A nanobody against an acetyltransferase-like protein from Shewanella

The surface this nanobody covers on its target, an acetyltransferase-like protein from Shewanella, is part loop and part helix. It takes in a stretch near the N-terminus, a glycine-rich loop, and a C-terminal helix bearing aromatic side chains and a lysine. All structures and binding outcomes here are computed, and none has been measured.

The target sequence is: MLTESSCDLSPHPVLTLRVIQQNEKQTMTQETILHQADQQRFVLSIAGHDAVLEYQRQGDKVDFVRTFVPDPLRGQGVAGRLVRHGLEWAKSQQLAISASCWYVQKFL

The starting nanobody is: QVQLQESGGGLVQAGGSLRLSCAASGSITAVAELTWYRQAPGKQREWVATMYDDRHMSYASSVEGRFTLSRDNAKNTVYLQMNSLKPEDTAVYYCNLEDLGKFYWGQGTQVTVSS

Structure prediction before any mutation:
């Protein structure tokens, strides 16, 4: 394998969601997937941890590029929930779907 | 209905190795994911490693480089090879299978690493 697909299910990529949450709060568990269209992503927050599905949309096309699940949320079906939700959204929008992320590719 | 059976636990000296097995029976889809967890006495259950398919696995930082997942599809079994074991690896190890939103758990296998 010369290159890994652009899918990040390894532990602790340092990026992104901590910028949004400057102080980690354990106020309430949130089980609803949020669509942050301005950031081209879906987010599922559980017990103060965020899992993310990122996409890139160009016109009537969408490419799902990254799935990230932090260590505390691994093995709980979170990645699969995000991908199924994102694909349902893309179909509802009549988008042409592709996946650079190998994990998303499994569902196509 | 899927059933999981862990095996391969035991007592080993620090620096030693063990191989855990998680054998599955029943129908499993191609998108199923197998995860190893462990739980030490008095601690919360900790994620150890996940096998997404034969080419994609993830490991907790505390075990990366020491633990290796593999699979024998003919036996419907996933293995966790645990090398360079430390007393901190002492725990009950559980396998979990998630398939289309359904979760299946094994009963656990004890691993004890003596110093």
């Amino acid at each position: 394998m010369l290159t890994e697909s652009s899918c990040d299910l390894s532990p602790h990529p340092v990026l992104t969601l901590r910028v949004i949450q400057q102080n980690e709060k354990q106020t309430m568990t949130q089980e609803t997937i949020l669509h942050q269209a301005d950031q081209q992503r879906f987010v599922l927050s559980i017990a103060g941890h965020d899992a993310v599905l990122e996409y890139q949309r160009q016109g009537d096309k969408v490419d799902f590029v990254r799935t990230f699940v932090p260590d505390p949320l691994r093995g709980q079906g979170v990645a699969g929930r995000l991908v199924r939700h994102g694909l349902e959204w893309a179909k509802s929008q009549q988008l042409a779907i592709s996946a650079s992320c190998w994990y998303v590719q499994k569902f196509l | 209905q899927v059933q999981l059976q862990e095996s391969g636990g035991g007592l080993v000296q620090a620096g030693g190795s063990l191989r855990l097995s998680c054998a599955a029976s029943g129908s499993i889809t191609a998108v199923a994911e197998l995860t190893w967890y462990r739980q030490a006495p008095g601690k919360q259950r900790e994620w150890v490693a996940t096998m997404y398919d034969d080419r994609h696995m993830s490991y907790a930082s505390s075990v990366e480089g020491r633990f290796t997942l593999s699979r024998d599809n003919a036996k419907n079994t996933v293995y966790l090879q645990m090398n360079s074991l430390k007393p901190e690896d002492t725990a009950v190890y559980y396998c979990n299978l998630e398939d289309l939103g359904k979760f299946y758990w094994g009963q656990g296998t004890q691993v004890t690493v003596s110093s």

Residues are numbered sequentially along each chain, not by an antibody scheme. In the starting model, the binder's V31 and E33 in CDR1, and Y52 and H56 in CDR2, gather around the target's helical residues W102, Y103 and K106. Binder S58 reaches target L9 and R74. The target segment from R74 to G77 meets the binder's T35, framework residues Y37 and W47, and CDR3 residues E98 and F103. Each round makes substitutions in the template, meaning the best design so far, and is compared with it.

Carrying V31I, D53S, Y59H and N96H, the first round's nanobody is predicted to bind far worse than the template. Beforehand, V31 rests against target K106, while the other three only graze the target: D53 at W102 and K106, Y59 at P11, and N96 at G75. The variant cannot be placed reliably on the target, and no single substitution can be blamed.

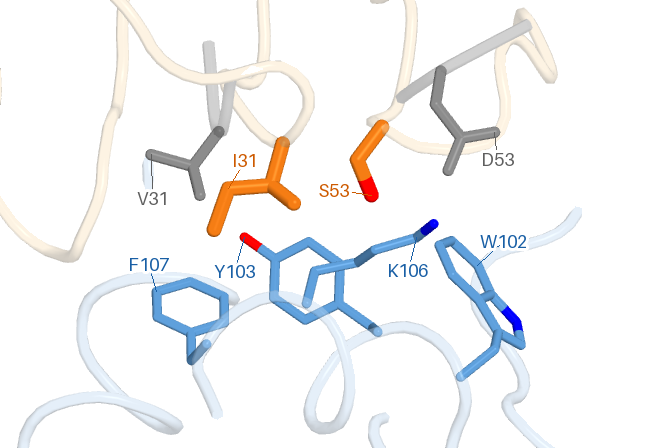
Binder substitutions V31I and D53S, with old side chains in gray, new ones in orange, and target W102, Y103, K106 and F107 in blue. Only one of the repeated predictions is pictured each time, with dashes for its possible hydrogen bonds; the text follows the consensus of the predictions, so the two can differ.

In round two, D53E alone makes predicted binding far weaker. The aspartate only brushes target W102 and K106, yet with glutamate there is no dependable pose. Since the charge is unchanged, the extra methylene may be hard to accommodate beside the helix, though such light contacts do not explain so large a loss.

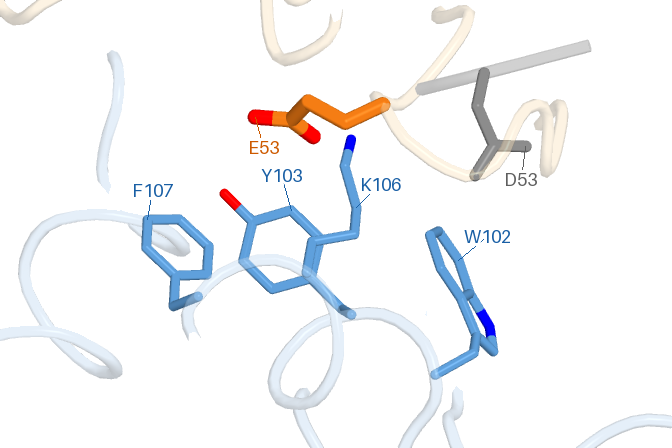
D53E laid onto the template's pose, beside target W102, Y103, K106 and F107.

If Y52K, D53Y, S58D and F103D are applied together, as in round three, binding is expected to go down. In the template, Y52 lies against target L9, W102 and Y103, S58 hydrogen-bonds to target L9 and R74, and F103 covers target Q76 and G77. The variant's placement is uncertain. Trading packed rings for charges is plausibly costly, but that cannot be separated from the changes at 53 and 58.

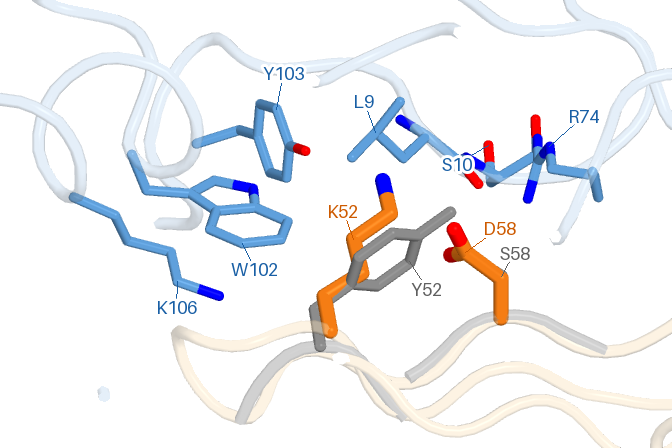
Y52K and S58D laid onto the template's pose, with target L9, S10, R74, W102, Y103 and K106.

Engineered into the template by itself in round four, S58D loosens predicted binding. The serine hydrogen-bonds to the backbone of target L9 and to target R74. Aspartate lies against R74 and forms a salt bridge with it, and binder E33 gains a salt bridge to target K106, but the L9 bond disappears. A hydroxyl can donate a hydrogen bond where a carboxylate cannot, and that backbone link seems worth more than the new charge pairs.

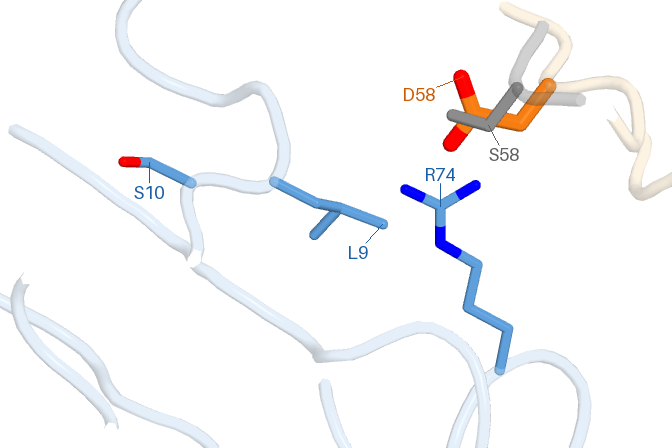
S58D with target L9, S10 and R74.

In round five's E33L variant, modelled recognition of the target is poorer. The glutamate both leans on target Y103 and hydrogen-bonds to it, whereas the leucine variant yields no trustworthy complex. Leucine could offer the ring a nonpolar surface but has no side-chain acceptor, which suggests that the polar part of this contact matters.

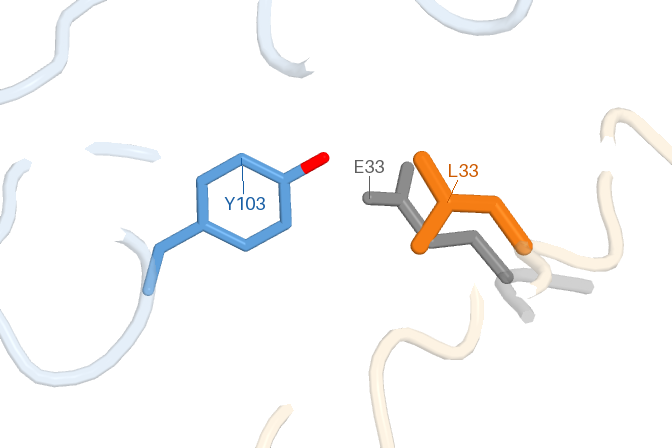
E33L next to target Y103.

F103V, in round six, leaves the binder's computed hold on the target looser than the template's. The phenylalanine lies over target Q76 and G77, where glycine leaves the backbone open to a flat ring. A short, branched valine probably cannot cover the same patch, although the variant's pose is too uncertain to show this.

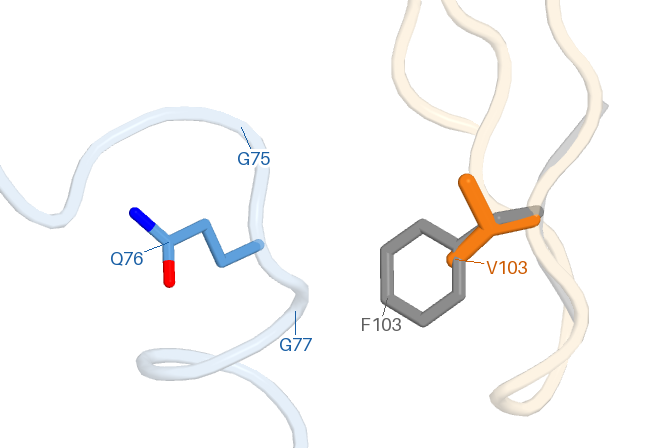
F103V laid onto the template's pose, beside target G75, Q76 and G77.

With Y52N in round seven, the nanobody is predicted to bind far worse than the template. The tyrosine spans target L9, W102 and Y103, and its backbone hydrogen-bonds to target K106. With asparagine, no convincing placement emerges. The backbone bond could in principle survive the substitution, so the likelier loss is the broad ring that reaches both the N-terminal stretch and the helix.

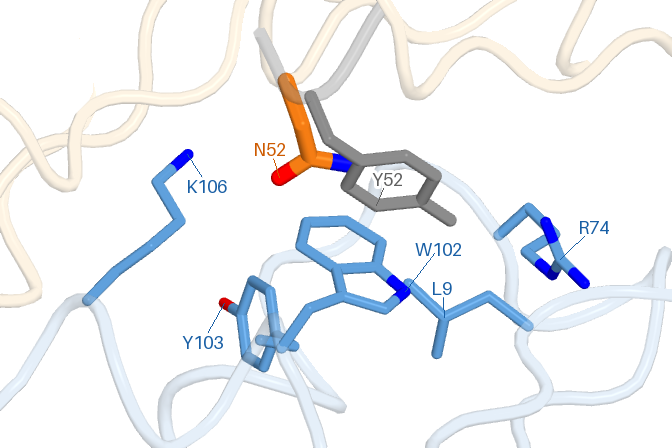
Y52N among target L9, R74, W102, Y103 and K106.

In round eight, the combination of A30S, E33D, E98D and F103D makes predicted binding weaker. S30 only skims target K106, as alanine does, and D33 keeps the hydrogen bond to target Y103 while adding a salt bridge to K106. Along the glycine-rich loop, however, D98 scarcely reaches target G77 and D103 has no lasting contact. The binder shifts, losing T35's packing against target G75 and Y37's bond to the backbone of target R74. This retreat from the loop may account for the result, whichever substitutions cause it.

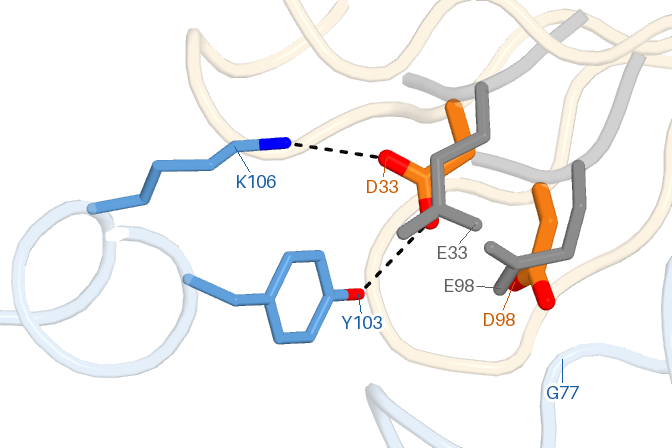
E33D and E98D with target G77, Y103 and K106.

If G101K is introduced, as in round nine, binding is expected to fall. The glycine hardly meets target R84, while lysine settles against it, bringing like charges together. Elsewhere, binder T35 and E98 lose their packing against target G75 and G77, and binder Y37 again loses its bond to the R74 backbone. The new contact apparently comes at the expense of the fit along the loop.

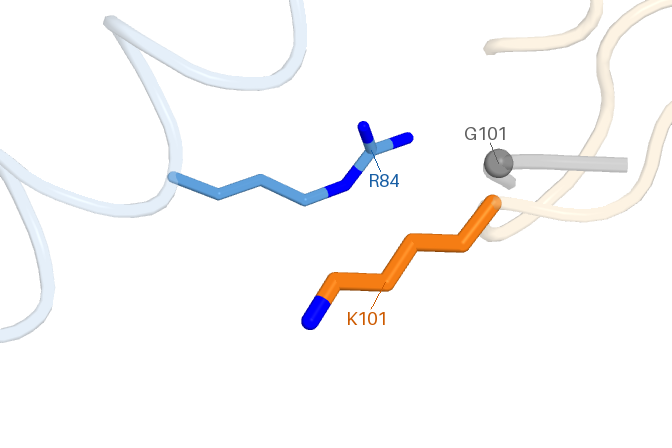
G101K beside target R84.

Built into the template in round ten, A30H, R55Q, Y59L and F103N tighten predicted binding. Where alanine only grazes target K106, H30 hydrogen-bonds to its backbone. Position 55 has no persistent contact before or after, and position 59 stays at the fringe of target P11. N103 gives up the ring's packing against target Q76 and G77 and merely brushes G75, while binder S58 gains packing against target P11. The histidine's bond is an attractive explanation, but this round does not isolate it. All four substitutions are carried forward as the new template.

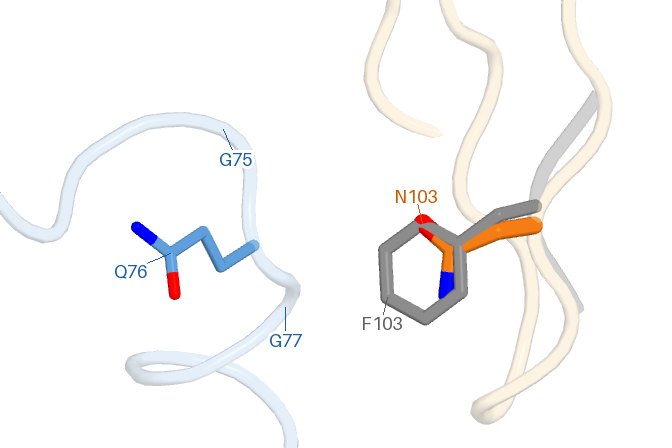
F103N with target G75, Q76 and G77.

In the round eleven variant, with D53E, S58Y, L100E and G101Q, predicted recognition is far poorer. The template's small S58 fits among target L9, P11 and R74, and its L100 rests on target R84, which G101 just reaches. The variant has no reliable pose. D53E is damaging alone in the earlier template, and tyrosine may crowd the serine's site, but the share of each substitution is unknown.

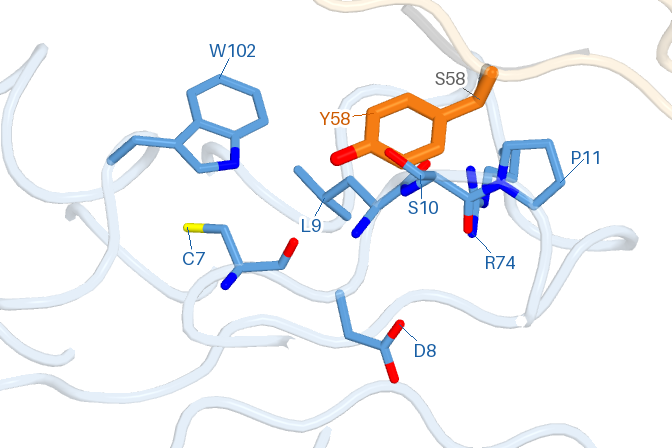
S58Y laid onto the template's pose, with target C7 through P11, R74 and W102.

H30A, in round twelve, leaves the modelled hold on the target looser. The bond to the backbone of target K106 gives way to a glancing contact, and the binder shifts. Because the other three substitutions from round ten stay in place, this reversal shows that the histidine itself contributes to the prediction, perhaps by anchoring CDR1 at the end of the helix.

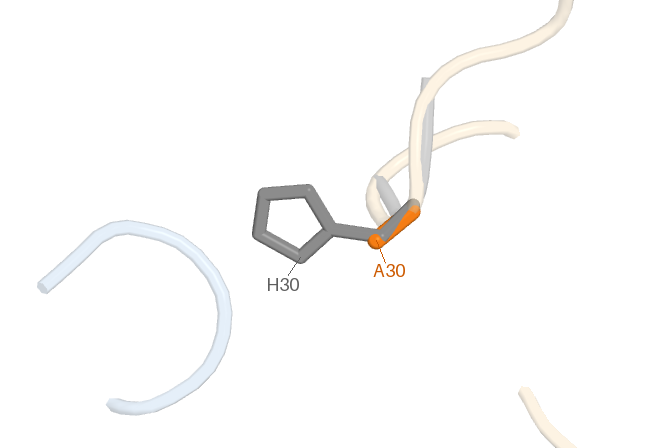
H30A, with the template laid onto the variant's pose and no target residue near enough to draw.

Carrying G101F in round thirteen, the nanobody is computed to bind far worse than the template. In place of glycine's faint contact with target R84, the ring presses against target G80, R81 and R84. The binder moves, T35 comes off target G75, and S58 loses both its bond to target L9 and its packing against P11. As with lysine, bulk at 101 seems to lever the nanobody away from its established contacts.

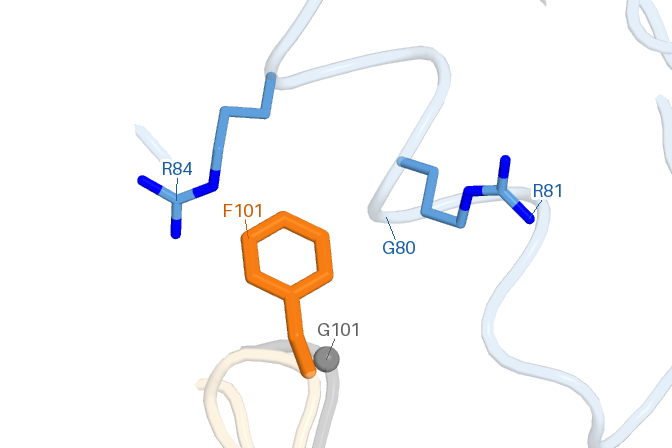
G101F with target G80, R81 and R84.

In round fourteen, N103H makes no appreciable difference to predicted binding. Asparagine's light touch on target G75 is exchanged for histidine's packing against target Q76. That packing alone appears to add little, and the template keeps N103.

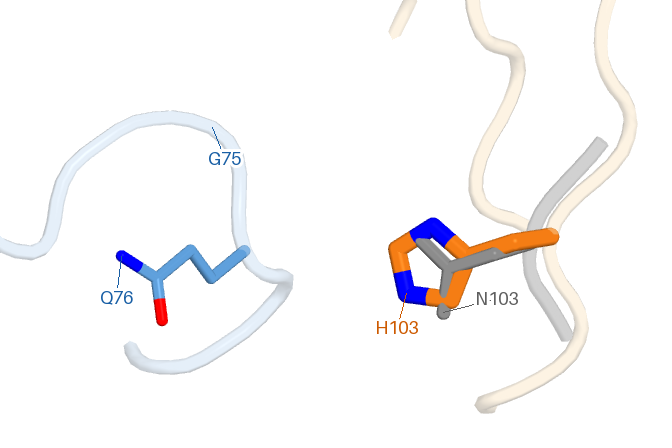
N103H beside target G75 and Q76.

If H30W is applied, as in round fifteen, binding is expected to drop sharply. The hydrogen bond to the backbone of target K106 is lost, tryptophan makes only marginal contact there, and the pose shifts. Tryptophan also has a ring NH, so histidine's advantage presumably lies in its smaller size and the position of its donor.

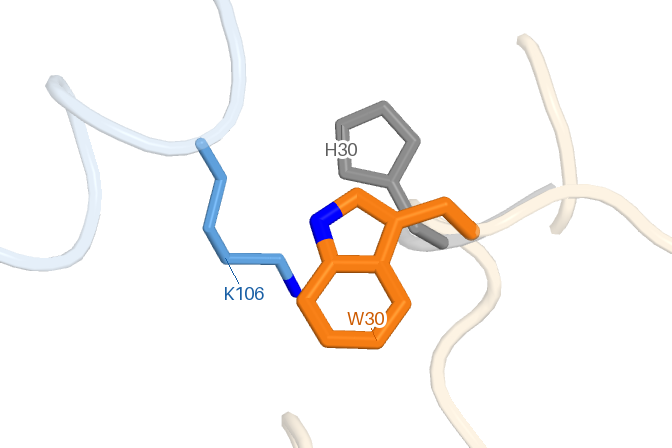
H30W near target K106.

Introduced into the template in round sixteen, N103R tightens predicted binding. Whereas asparagine only brushes target G75, arginine hydrogen-bonds to that residue's backbone and lies along target Q76. Histidine also contacts Q76 without benefit, so the gain probably comes from the backbone bond, for which arginine's long reach and donor-rich tip are well suited. The substitution is kept.

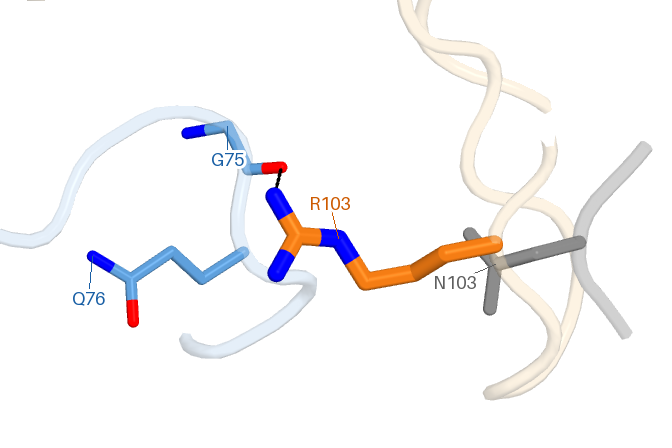
N103R with target G75 and Q76.

This design is the best of the run, and differs from the start by A30H, R55Q, Y59L and F103R. It is predicted to bind far better than the starting nanobody, although confidence in its modelled interface is only moderate.

Its sequence is: QVQLQESGGGLVQAGGSLRLSCAASGSITHVAELTWYRQAPGKQREWVATMYDDQHMSLASSVEGRFTLSRDNAKNTVYLQMNSLKPEDTAVYYCNLEDLGKRYWGQGTQVTVSS

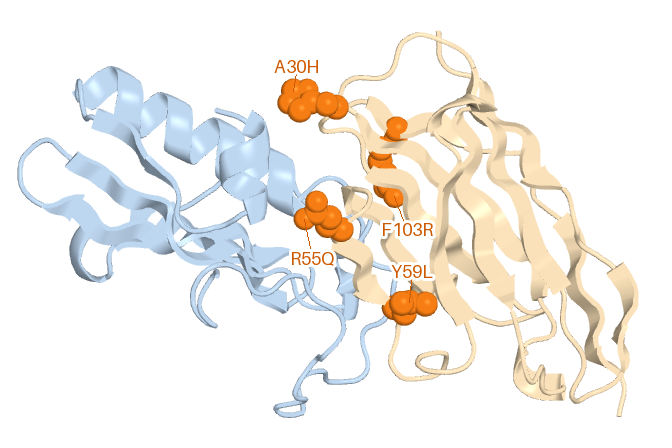
The whole final complex, with the target in pale blue, the binder in pale orange, and side chains that differ from the start as orange spheres.

At the target's C-terminal helix, the predictions favor aromatic packing edged with well-placed polar groups. Binder Y52 and H56 cover target W102, with Y52 also reaching L9 and Y103, and binder V31 rests on target K106 and F107. Binder position 33 suits a hydrogen-bond acceptor for target Y103, and position 30 suits histidine, bonded to the K106 backbone, over alanine or tryptophan. At binder 53 the preference is for the short aspartate, which forms a salt bridge with target K106 in the final model.

Along the loops, the predictions favor hydrogen bonds to the target's backbone: from binder S58 to L9, from Y37 to R74 and G75, and from R103 to G75. The binder's T35, W47 and E98 supply the surrounding packing, though T35, Y37 and W47 are never varied and E98 never alone. The changes to avoid are removing the ring at 52, lengthening the acid at 53, putting leucine at 33, exchanging the hydroxyl at 58 for a carboxylate, and replacing the glycine at 101 with something bulky. In these models, a new salt bridge or extra packing does not make up for disturbing the binder's hydrogen bonds to the target's backbone.